The target was a STAS domain-containing protein from Bdellovibrio.

Target sequence: MEKIKKPISRSSTLEDQKSFQYSFNQKNKMLVVSFSGEINTPVLPALEACRQELLAKREVSCVVLYFQDVETISADAIPWLAQVQREIRLKPAEIRLCSLRENLRERLVRMGVIRGLEVADDLKSALLSFSRAS

Starting minibinder sequence: SESEKEELRRLLRRLARYLRSKNRRKKAKAEQYYRLFLIVFDDEGEEEEEEFERLARYDDEDDEDDEEELEELLEAFLSYFIRLFLAA

Modelled complex:
């Protein structure tokens, strides 16, 4: 357990399961929030902490939620996802979501939880989408 | 760092050539990527912005070319920006 993935780990266990993690990378007014693991009921307190940290950031005008390593998003997390998106837009800031697995993206768009025009296939597309002419 | 800023300057100097392109599609792509630089660097890139705009004002003898060179440049540009956000 310790030697393989544990010297300084934000995950709770090794290769046998993926722990939920989030991180922020900001350059000036652009913020990328990266998620990994399973977004489910046990991690709702961590999602709330993430939301509060995100909202506390000042001088942010572009936010990307990056889901490359997220396997699942349970129904219990949908209200959080809806709320954090609304709050980002009210900062104000533009939001993009990217690198969602296709089944997650299709489900969330179909449910009306995410807006298809704010979804990009990957981080490159998300970044470029902020620089489109009008 | 200064090494990263030097890489950015080299990318921007190459990009400025396409802002002068008579090919509207190539020019529009260069403008899109330049806007990305402005968004990401804001006032930290003021020196690079001034140099870029100076280079973009020179008369352009039509640099017709090279679609593959443009695509390589754009890929290098995006890779530079991705490293800014995925290097933890």
């Amino acid at each position: 357990m310790e030697k393989i993935k544990k010297p300084i780990s934000r995950s709770s266990t090794l290769e046998d399961q993926k722990s939920f993690q989030y991180s922020f990378n900001q350059k000036n007014k652009m913020l990328v929030v990266s998620f990994s693991g399973e977004i489910n009921t046990p991690v709702l307190p961590a999602l709330e902490a993430c939301r509060q940290e995100l909202l506390a950031k000042r001088e942010v005008s572009c936010v990307v939620l990056y889901f490359q390593d997220v396997e699942t998003i349970s129904a219990d997390a949908i209200p959080w996802l809806a709320q954090v998106q609304r709050e980002i837009r009210l900062k104000p800031a533009e939001i993009r979501l990217c690198s969602l697995r296709e089944n997650l993206r299709e489900r969330l768009v179909r449910m009306g939880v995410i807006r298809g025009l704010e979804v990009a296939d990957d981080l490159k597309s998300a970044l470029l989408s902020f620089s489109r002419a009008s | 760092s200064e090494s990263e800023k030097e890489e950015l300057r080299r990318l921007l100097r190459r990009l400025a050539r396409y802002l002068r392109s008579k090919n509207r599609r190539k020019k529009a792509k260069a403008e899109q990527y330049y806007r990305l630089f402005l968004i990401v660097f804001d006032d930290e890139g003021e020196e690079e912005e001034e140099e870029f705009e100076r280079l973009a004002r020179y008369d352009d003898e039509d640099d017709e070319d090279d679609e593959e060179e443009l695509e390589e440049l754009l890929e290098a540009f995006l890779s530079y920006f991705i490293r800014l956000f995925l290097a933890a």

All the structures and outcomes described here came from computational prediction, and none was measured in an experiment.

The first variant changed the binder's Arg35 to Asp, Glu44 to Lys, Glu75 to Asp and Phe85 to Arg. Arg35 had hydrogen-bonded to the backbone of the target's Ser131, Glu44 had formed a salt bridge with its Lys27, and Glu75 had grazed its Lys124. Phe85 had nestled among the target's Asn25, Lys27, Met30, Val32 and Leu127. Engineered into the starting design, these replacements greatly loosened predicted binding, and no reliable complex emerged. Charge in a greasy site and a reversed salt bridge were both plausible causes.

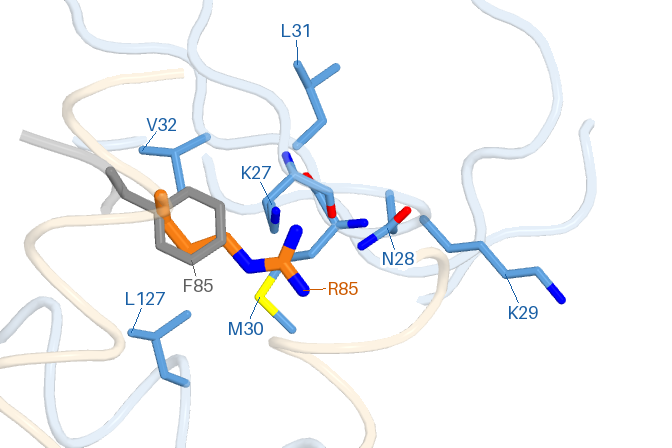
Phe85 to Arg, overlaid on the earlier pose near the target's Lys27, Met30, Val32 and Leu127, with the old side chain gray, the new one orange and target residues blue. Dashes in these pictures mark polar contacts in a single prediction; a bond that most other predictions lack is treated as absent in the text.

Next came Gln32 to Asp, Leu36 to Asn, Ile82 to Asp and Phe85 to Trp. The first three had touched the target's helix, at Leu128 and Ser131, Leu127, and Leu123 respectively, while Phe85 reached its strands. Per the model, this set probably lowered affinity sharply. The binder's placement became uncertain, perhaps because polar groups now faced leucines that offered them no hydrogen-bonding partners.

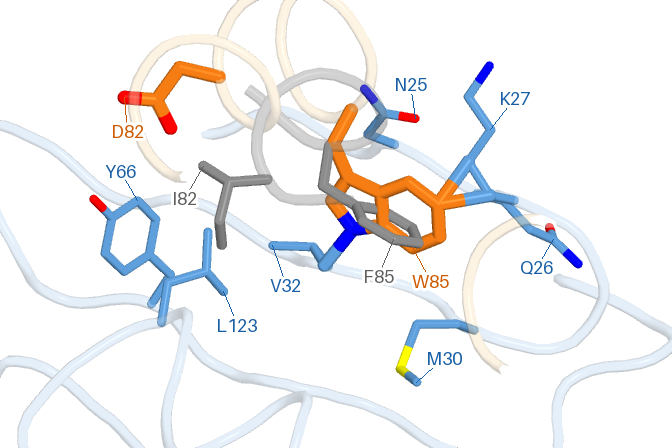
Phe85 to Trp and Ile82 to Asp, with the target's Met30, Val32, Tyr66 and Leu123.

A single replacement followed, Leu78 to Met, where the binder's third helix rested against the target's Lys124 and Leu128. It was predicted to improve binding by a wide margin, and the variant became the running best. Methionine touched the same residues, so the contacts alone did not explain the gain. Its flexible, unbranched chain may have fitted better between the leucine and the hydrocarbon stem of the lysine.

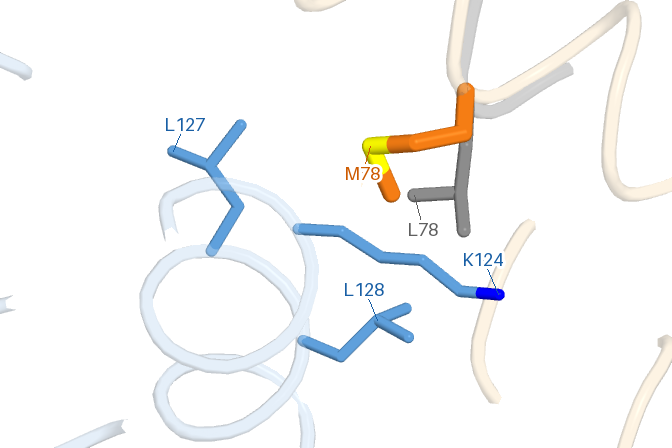
Leu78 to Met beside the target's Lys124, Leu127 and Leu128.

With Met78 carried forward, the next variant combined Arg35 to Ser, Ile82 to Val, Leu84 to Met and Phe85 to His. The old residues had met the target at Ser131 and Ala133, at Leu123, faintly at Asn25, and around Met30 and Val32, respectively. When these were introduced, the modelled complex was much weaker and had no trustworthy arrangement. Smaller side chains at 35, 82 and 85 may have left too little surface in contact.

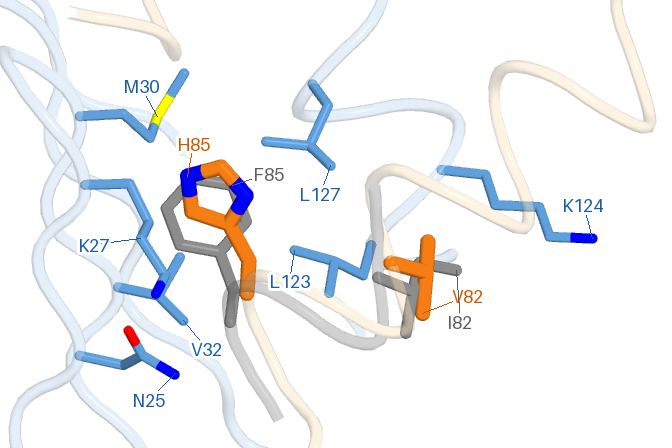
Phe85 to His and Ile82 to Val near the target's Met30, Val32, Leu123 and Leu127.

Another variant carried Ile39 to Leu, Phe41 to Leu, Glu44 to Tyr and Leu86 to Lys. Ile39 had leaned on the target's Phe130 and Ser131, Phe41 and Glu44 on its Lys27 and Asn28, and Leu86 on its Tyr66 and Leu123. The predicted verdict on binding was strongly unfavorable. Leu39 reached the target's Met30 and Cys62, but Tyr44 lost the salt bridge and Lys86 only skimmed the surface. Those losses may have outweighed the new packing.

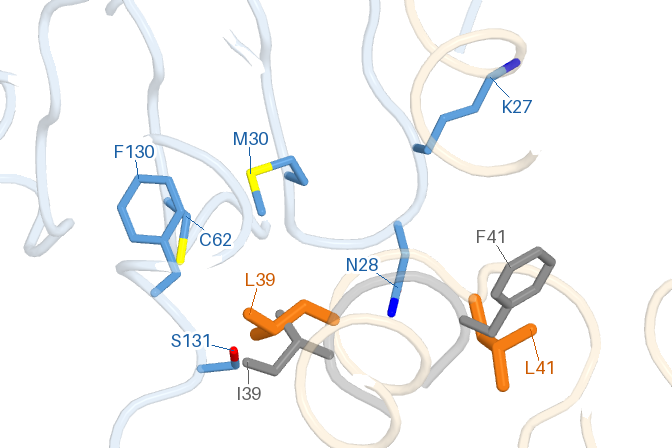
Ile39 to Leu and Phe41 to Leu, with the target's Lys27, Asn28, Met30, Cys62 and Phe130.

The binder's Lys27 to Arg and Leu74 to Met, both without lasting target contacts, were then joined by Gln32 to Ile and Ile39 to Arg. Gln32 had touched the target's Leu128 and Ser131, and Ile39 its Phe130 and Ser131. Built into the running best, the four loosened computed binding. Arg39 made a salt bridge with the target's Glu94 and a hydrogen bond to its Phe130 backbone, while Ile32 kept only a backbone bond to Ser131. The new polar links apparently did not make up for the lost packing.

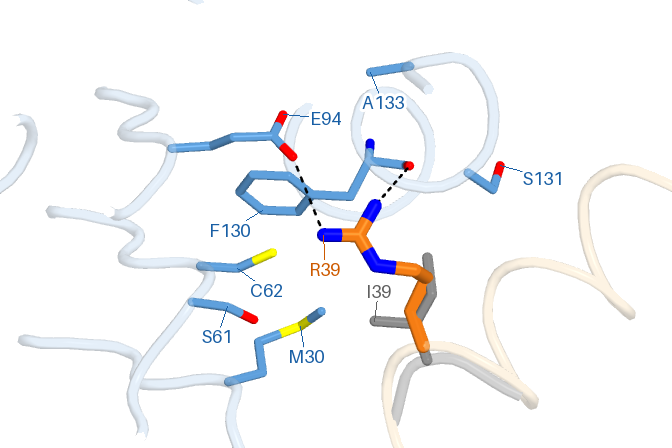
Ile39 to Arg among the target's Met30, Cys62, Glu94 and Phe130.

The following variant made Leu36 to Ile, Phe41 to Trp, Glu44 to Asp and Met78 to Arg. Leu36 had covered the target's Leu127, Phe41 and Glu44 its Lys27 and Asn28, and Met78 its Lys124 and Leu128. The model suggested a steep fall in affinity. Ile36 shifted to the target's Leu128 and Ser131, and the shorter Asp44 lost its partners. Arg78 gave up Leu128 and put a positive charge beside Lys124, a likely source of repulsion.

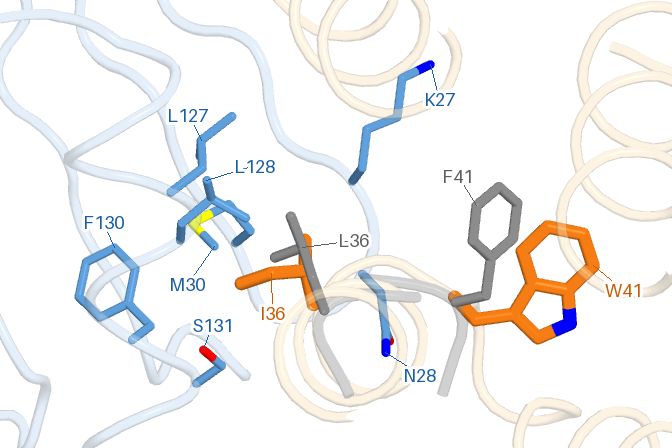
Leu36 to Ile and Phe41 to Trp, with the target's Lys27, Asn28, Leu127 and Leu128.

Then came Arg35 to Asn, Val40 to Ser, Met78 to Phe and Leu86 to Ala. On the target, Arg35 had held Ser131, Val40 had met Lys27 and Met30, Met78 had lain over Lys124 and Leu128, and Leu86 had touched Tyr66 and Leu123. Together they were predicted to impair binding severely, leaving no dependable docking. Less hydrophobic surface at 40 and 86, or a rigid ring at 78, could have been responsible.

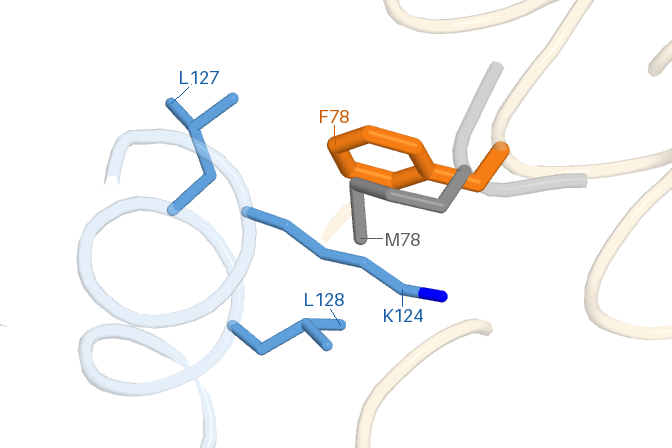
Met78 to Phe by the target's Lys124, Leu127 and Leu128.

Tyr33 to Phe, Ile39 to Phe, Glu44 to Arg and Phe85 to Asn were tried together. Tyr33 had touched the target's Leu128, Ile39 its Phe130, Glu44 its Lys27, and Phe85 the patch around its Met30 and Val32. With these in place, the computed complex was far weaker, and its geometry was unresolved. Asparagine probably covered that patch poorly, though the other replacements may have contributed.

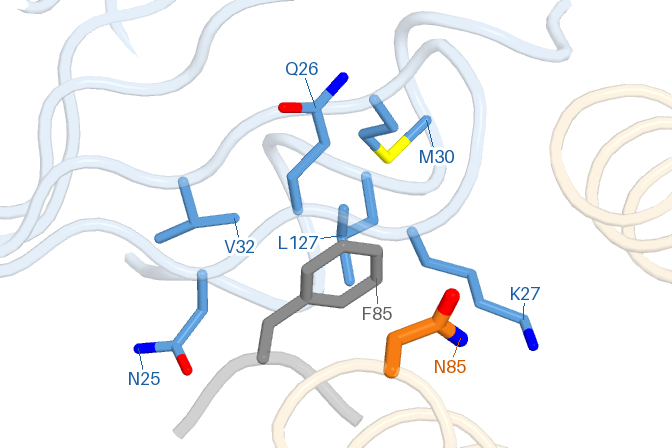
Phe85 to Asn, superimposed on the earlier pose near the target's Asn25, Met30, Val32 and Leu127.

Ile39 to Arg returned alongside Phe81 to Tyr, Leu84 to Ala and Leu86 to Val. Ile39 and Leu86 had sat against the target's Phe130 and Tyr66, respectively, while Phe81 brushed its Leu127 and Leu84 its Asn25. For this combination, the prediction was heavily unfavorable, with no convincing bound position. Adding a charge while trimming two leucines may have eroded the hydrophobic face.

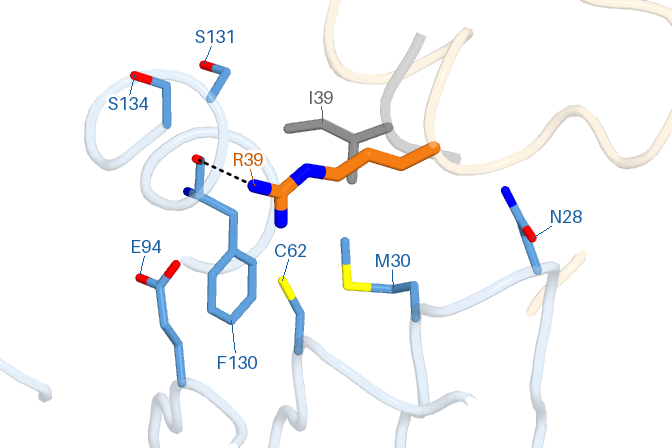
Ile39 to Arg, with the target's Asn28, Met30, Glu94 and Phe130.

Leu84 to Gly was tested alone, at a position that had only grazed the target's Asn25. Introduced into the running best, it loosened predicted binding. Gly84 lightly touched the target's Asn25 and Lys27, and contacts rearranged around the binder's residues 39 to 41. Glycine's flexibility may have unsettled the end of the helix that presented Phe85.

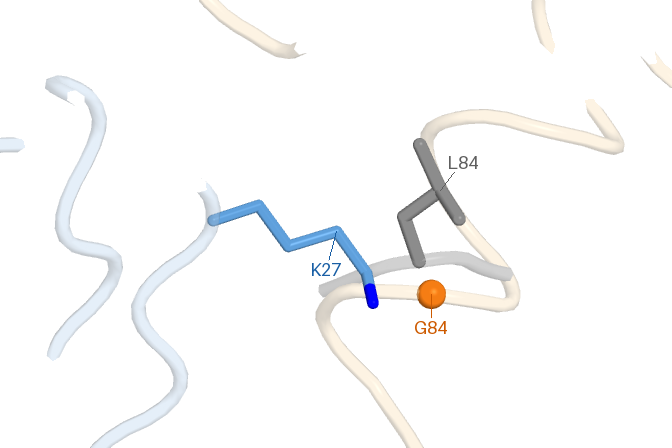
Leu84 to Gly next to the target's Lys27.

The next variant brought Arg35 to Lys, Phe41 to Tyr, Glu44 to Tyr and Phe81 to Tyr. Arg35 had bonded to the target's Ser131, Phe41 and Glu44 had engaged its Lys27 and Asn28, and Phe81 had skimmed its Leu127. According to the model, affinity probably dropped. Lys35 still touched Ser131 but lost the hydrogen bond, and neither Tyr41 nor Tyr44 held the target's Lys27. These losses may have added up.

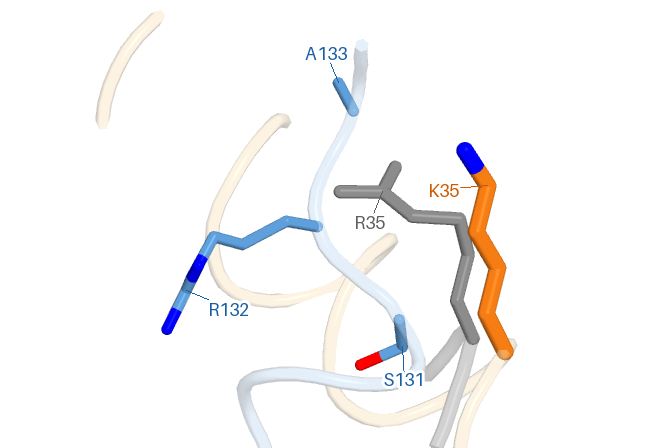
Arg35 to Lys beside the target's Ser131, Arg132 and Ala133.

Gln32 to Leu and Phe41 to Met came with Phe77 to Met and Ala88 to Gln. Gln32 had contacted the target's Leu128 and Ser131, Phe41 had met its Lys27 and Asn28, and the other two had no persistent partners. The set was expected to improve binding, and all four replacements entered the running best. Leu32 lay against the target's Ser131 and Arg132, while Met41 only brushed Asn28. New hydrogen bonds involving the backbone linked the binder's Leu36 to the target's Ser131, and its Leu38 and Ile39 to Asn28. The second helix may have seated better, but no single replacement could be credited.

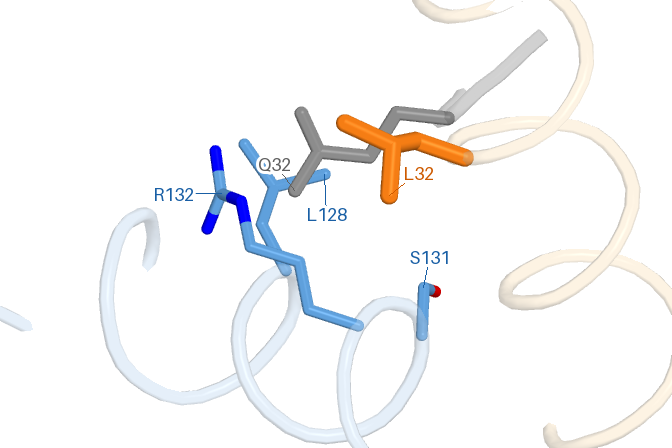
Gln32 to Leu with the target's Leu128, Ser131 and Arg132.

Leu84 to Ile altered a residue that now touched the target's Lys27 and made a backbone hydrogen bond with its Asn25. Once it was introduced, the predicted complex was weaker. Ile84 kept Lys27 but lost the bond, and the binder's Leu38 let go of the target's Asn28. Isoleucine, like glycine, favors helices less than leucine does, which might explain both results at this position.

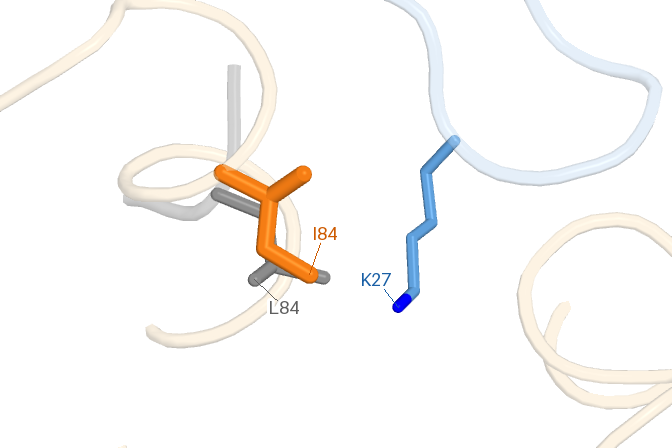
Leu84 to Ile near the target's Lys27.

Leu36 to Phe enlarged a residue that rested on the target's Leu127 and made a backbone bond with its Ser131. Here the computed verdict was strongly unfavorable, and the binder could not be placed reliably. The ring was probably too bulky for a spot that seemed to suit leucine's shape.

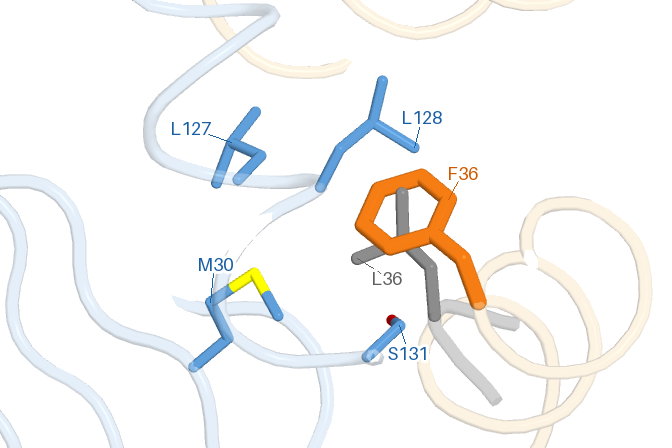
Leu36 to Phe among the target's Met30, Leu127, Leu128 and Ser131.

Ile39 to Met changed a residue that by now touched the target's Lys29, Met30, Cys62 and Phe130. Engineered into the running best, it roughly preserved predicted binding and was not carried forward. Met39 retained the target's Met30 and Phe130, trading Lys29 and Cys62 for Ser131. A flexible hydrophobic chain apparently served about as well.

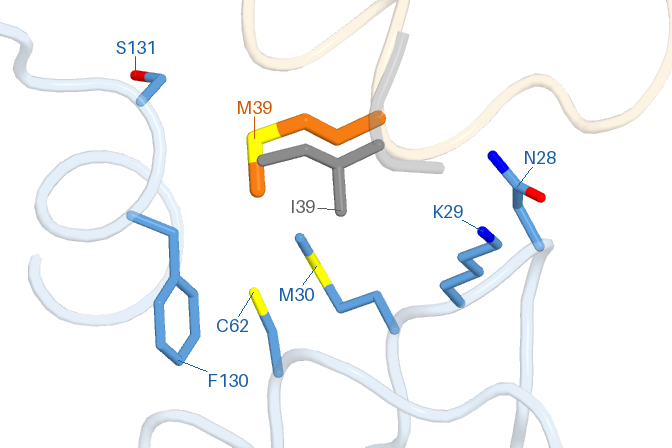
Ile39 to Met, with the target's Asn28, Met30, Cys62, Phe130 and Ser131.

Phe85 to His was then made on its own, where the ring had contacted the target's Asn25, Lys27, Met30 and Val32. Per the model, it probably cut affinity drastically, and no credible complex remained. A smaller, more polar ring seemed unable to cover this patch, consistent with the losses in every earlier variant that replaced Phe85.

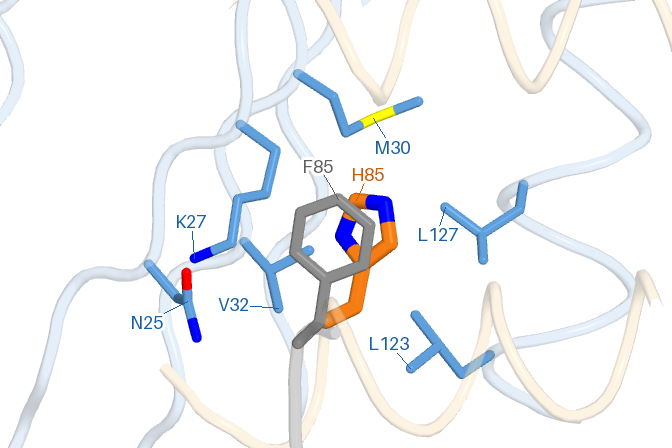
Phe85 to His, laid over the earlier pose by the target's Asn25, Lys27, Met30 and Val32.

Asp43 to Asn removed a charge from a binder residue with no stable hold on the target. It was predicted to impair binding. Asn43 found no partner either, while the binder's Ile39 lost the target's Lys29 and Cys62, and its Leu84 lost the bond to Asn25. The cause was unclear, although the acid may have offered long-range attraction to the target's Lys27 and Lys29.

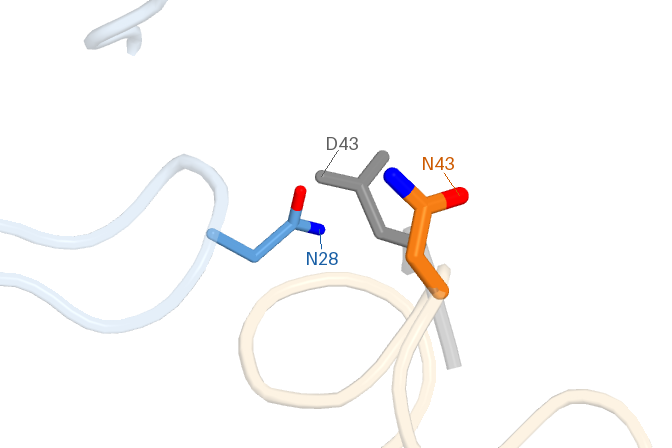
Asp43 to Asn near the target's Asn28.

The best design overall carried Gln32 to Leu, Phe41 to Met, Phe77 to Met, Leu78 to Met and Ala88 to Gln. It was predicted to bind far better than the starting design, with a confidently modelled interface.

Final sequence: SESEKEELRRLLRRLARYLRSKNRRKKAKAELYYRLFLIVMDDEGEEEEEEFERLARYDDEDDEDDEEELEELLEAMMSYFIRLFLAQ

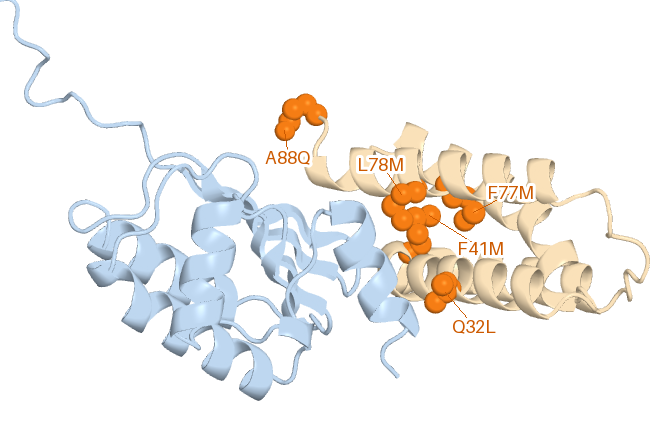
The final complex, with the target pale blue, the binder pale orange and side chains that differ from the start as orange spheres.

The predictions favored a mostly hydrophobic face, spread over two binder helices and fitted closely to the target's helix and neighboring strands. Single replacements gave the clearest guidance: phenylalanine at binder position 85 over the target's Met30 and Val32, leucine at 36 against its Leu127, and methionine at 78 across its Lys124 and Leu128. Position 39 accepted isoleucine or methionine near the target's Met30 and Phe130, while the models preferred leucine at 84 and aspartate at 43.

Less certain, because they changed only in groups, were Ile82 and Leu86 on the target's Leu123, Val40 on its Met30, Tyr33 on its Leu128, and Leu32 and Arg35 around its Ser131. Hydrogen bonds from the binder's backbone to the target's Asn25, Asn28 and Ser131 completed the modelled interface. The predictions argued against extra bulk at 36, histidine at 85, and glycine or isoleucine at 84. More tentatively, they disfavored charged or polar groups at the hydrophobic positions and positive charge beside the target's lysines.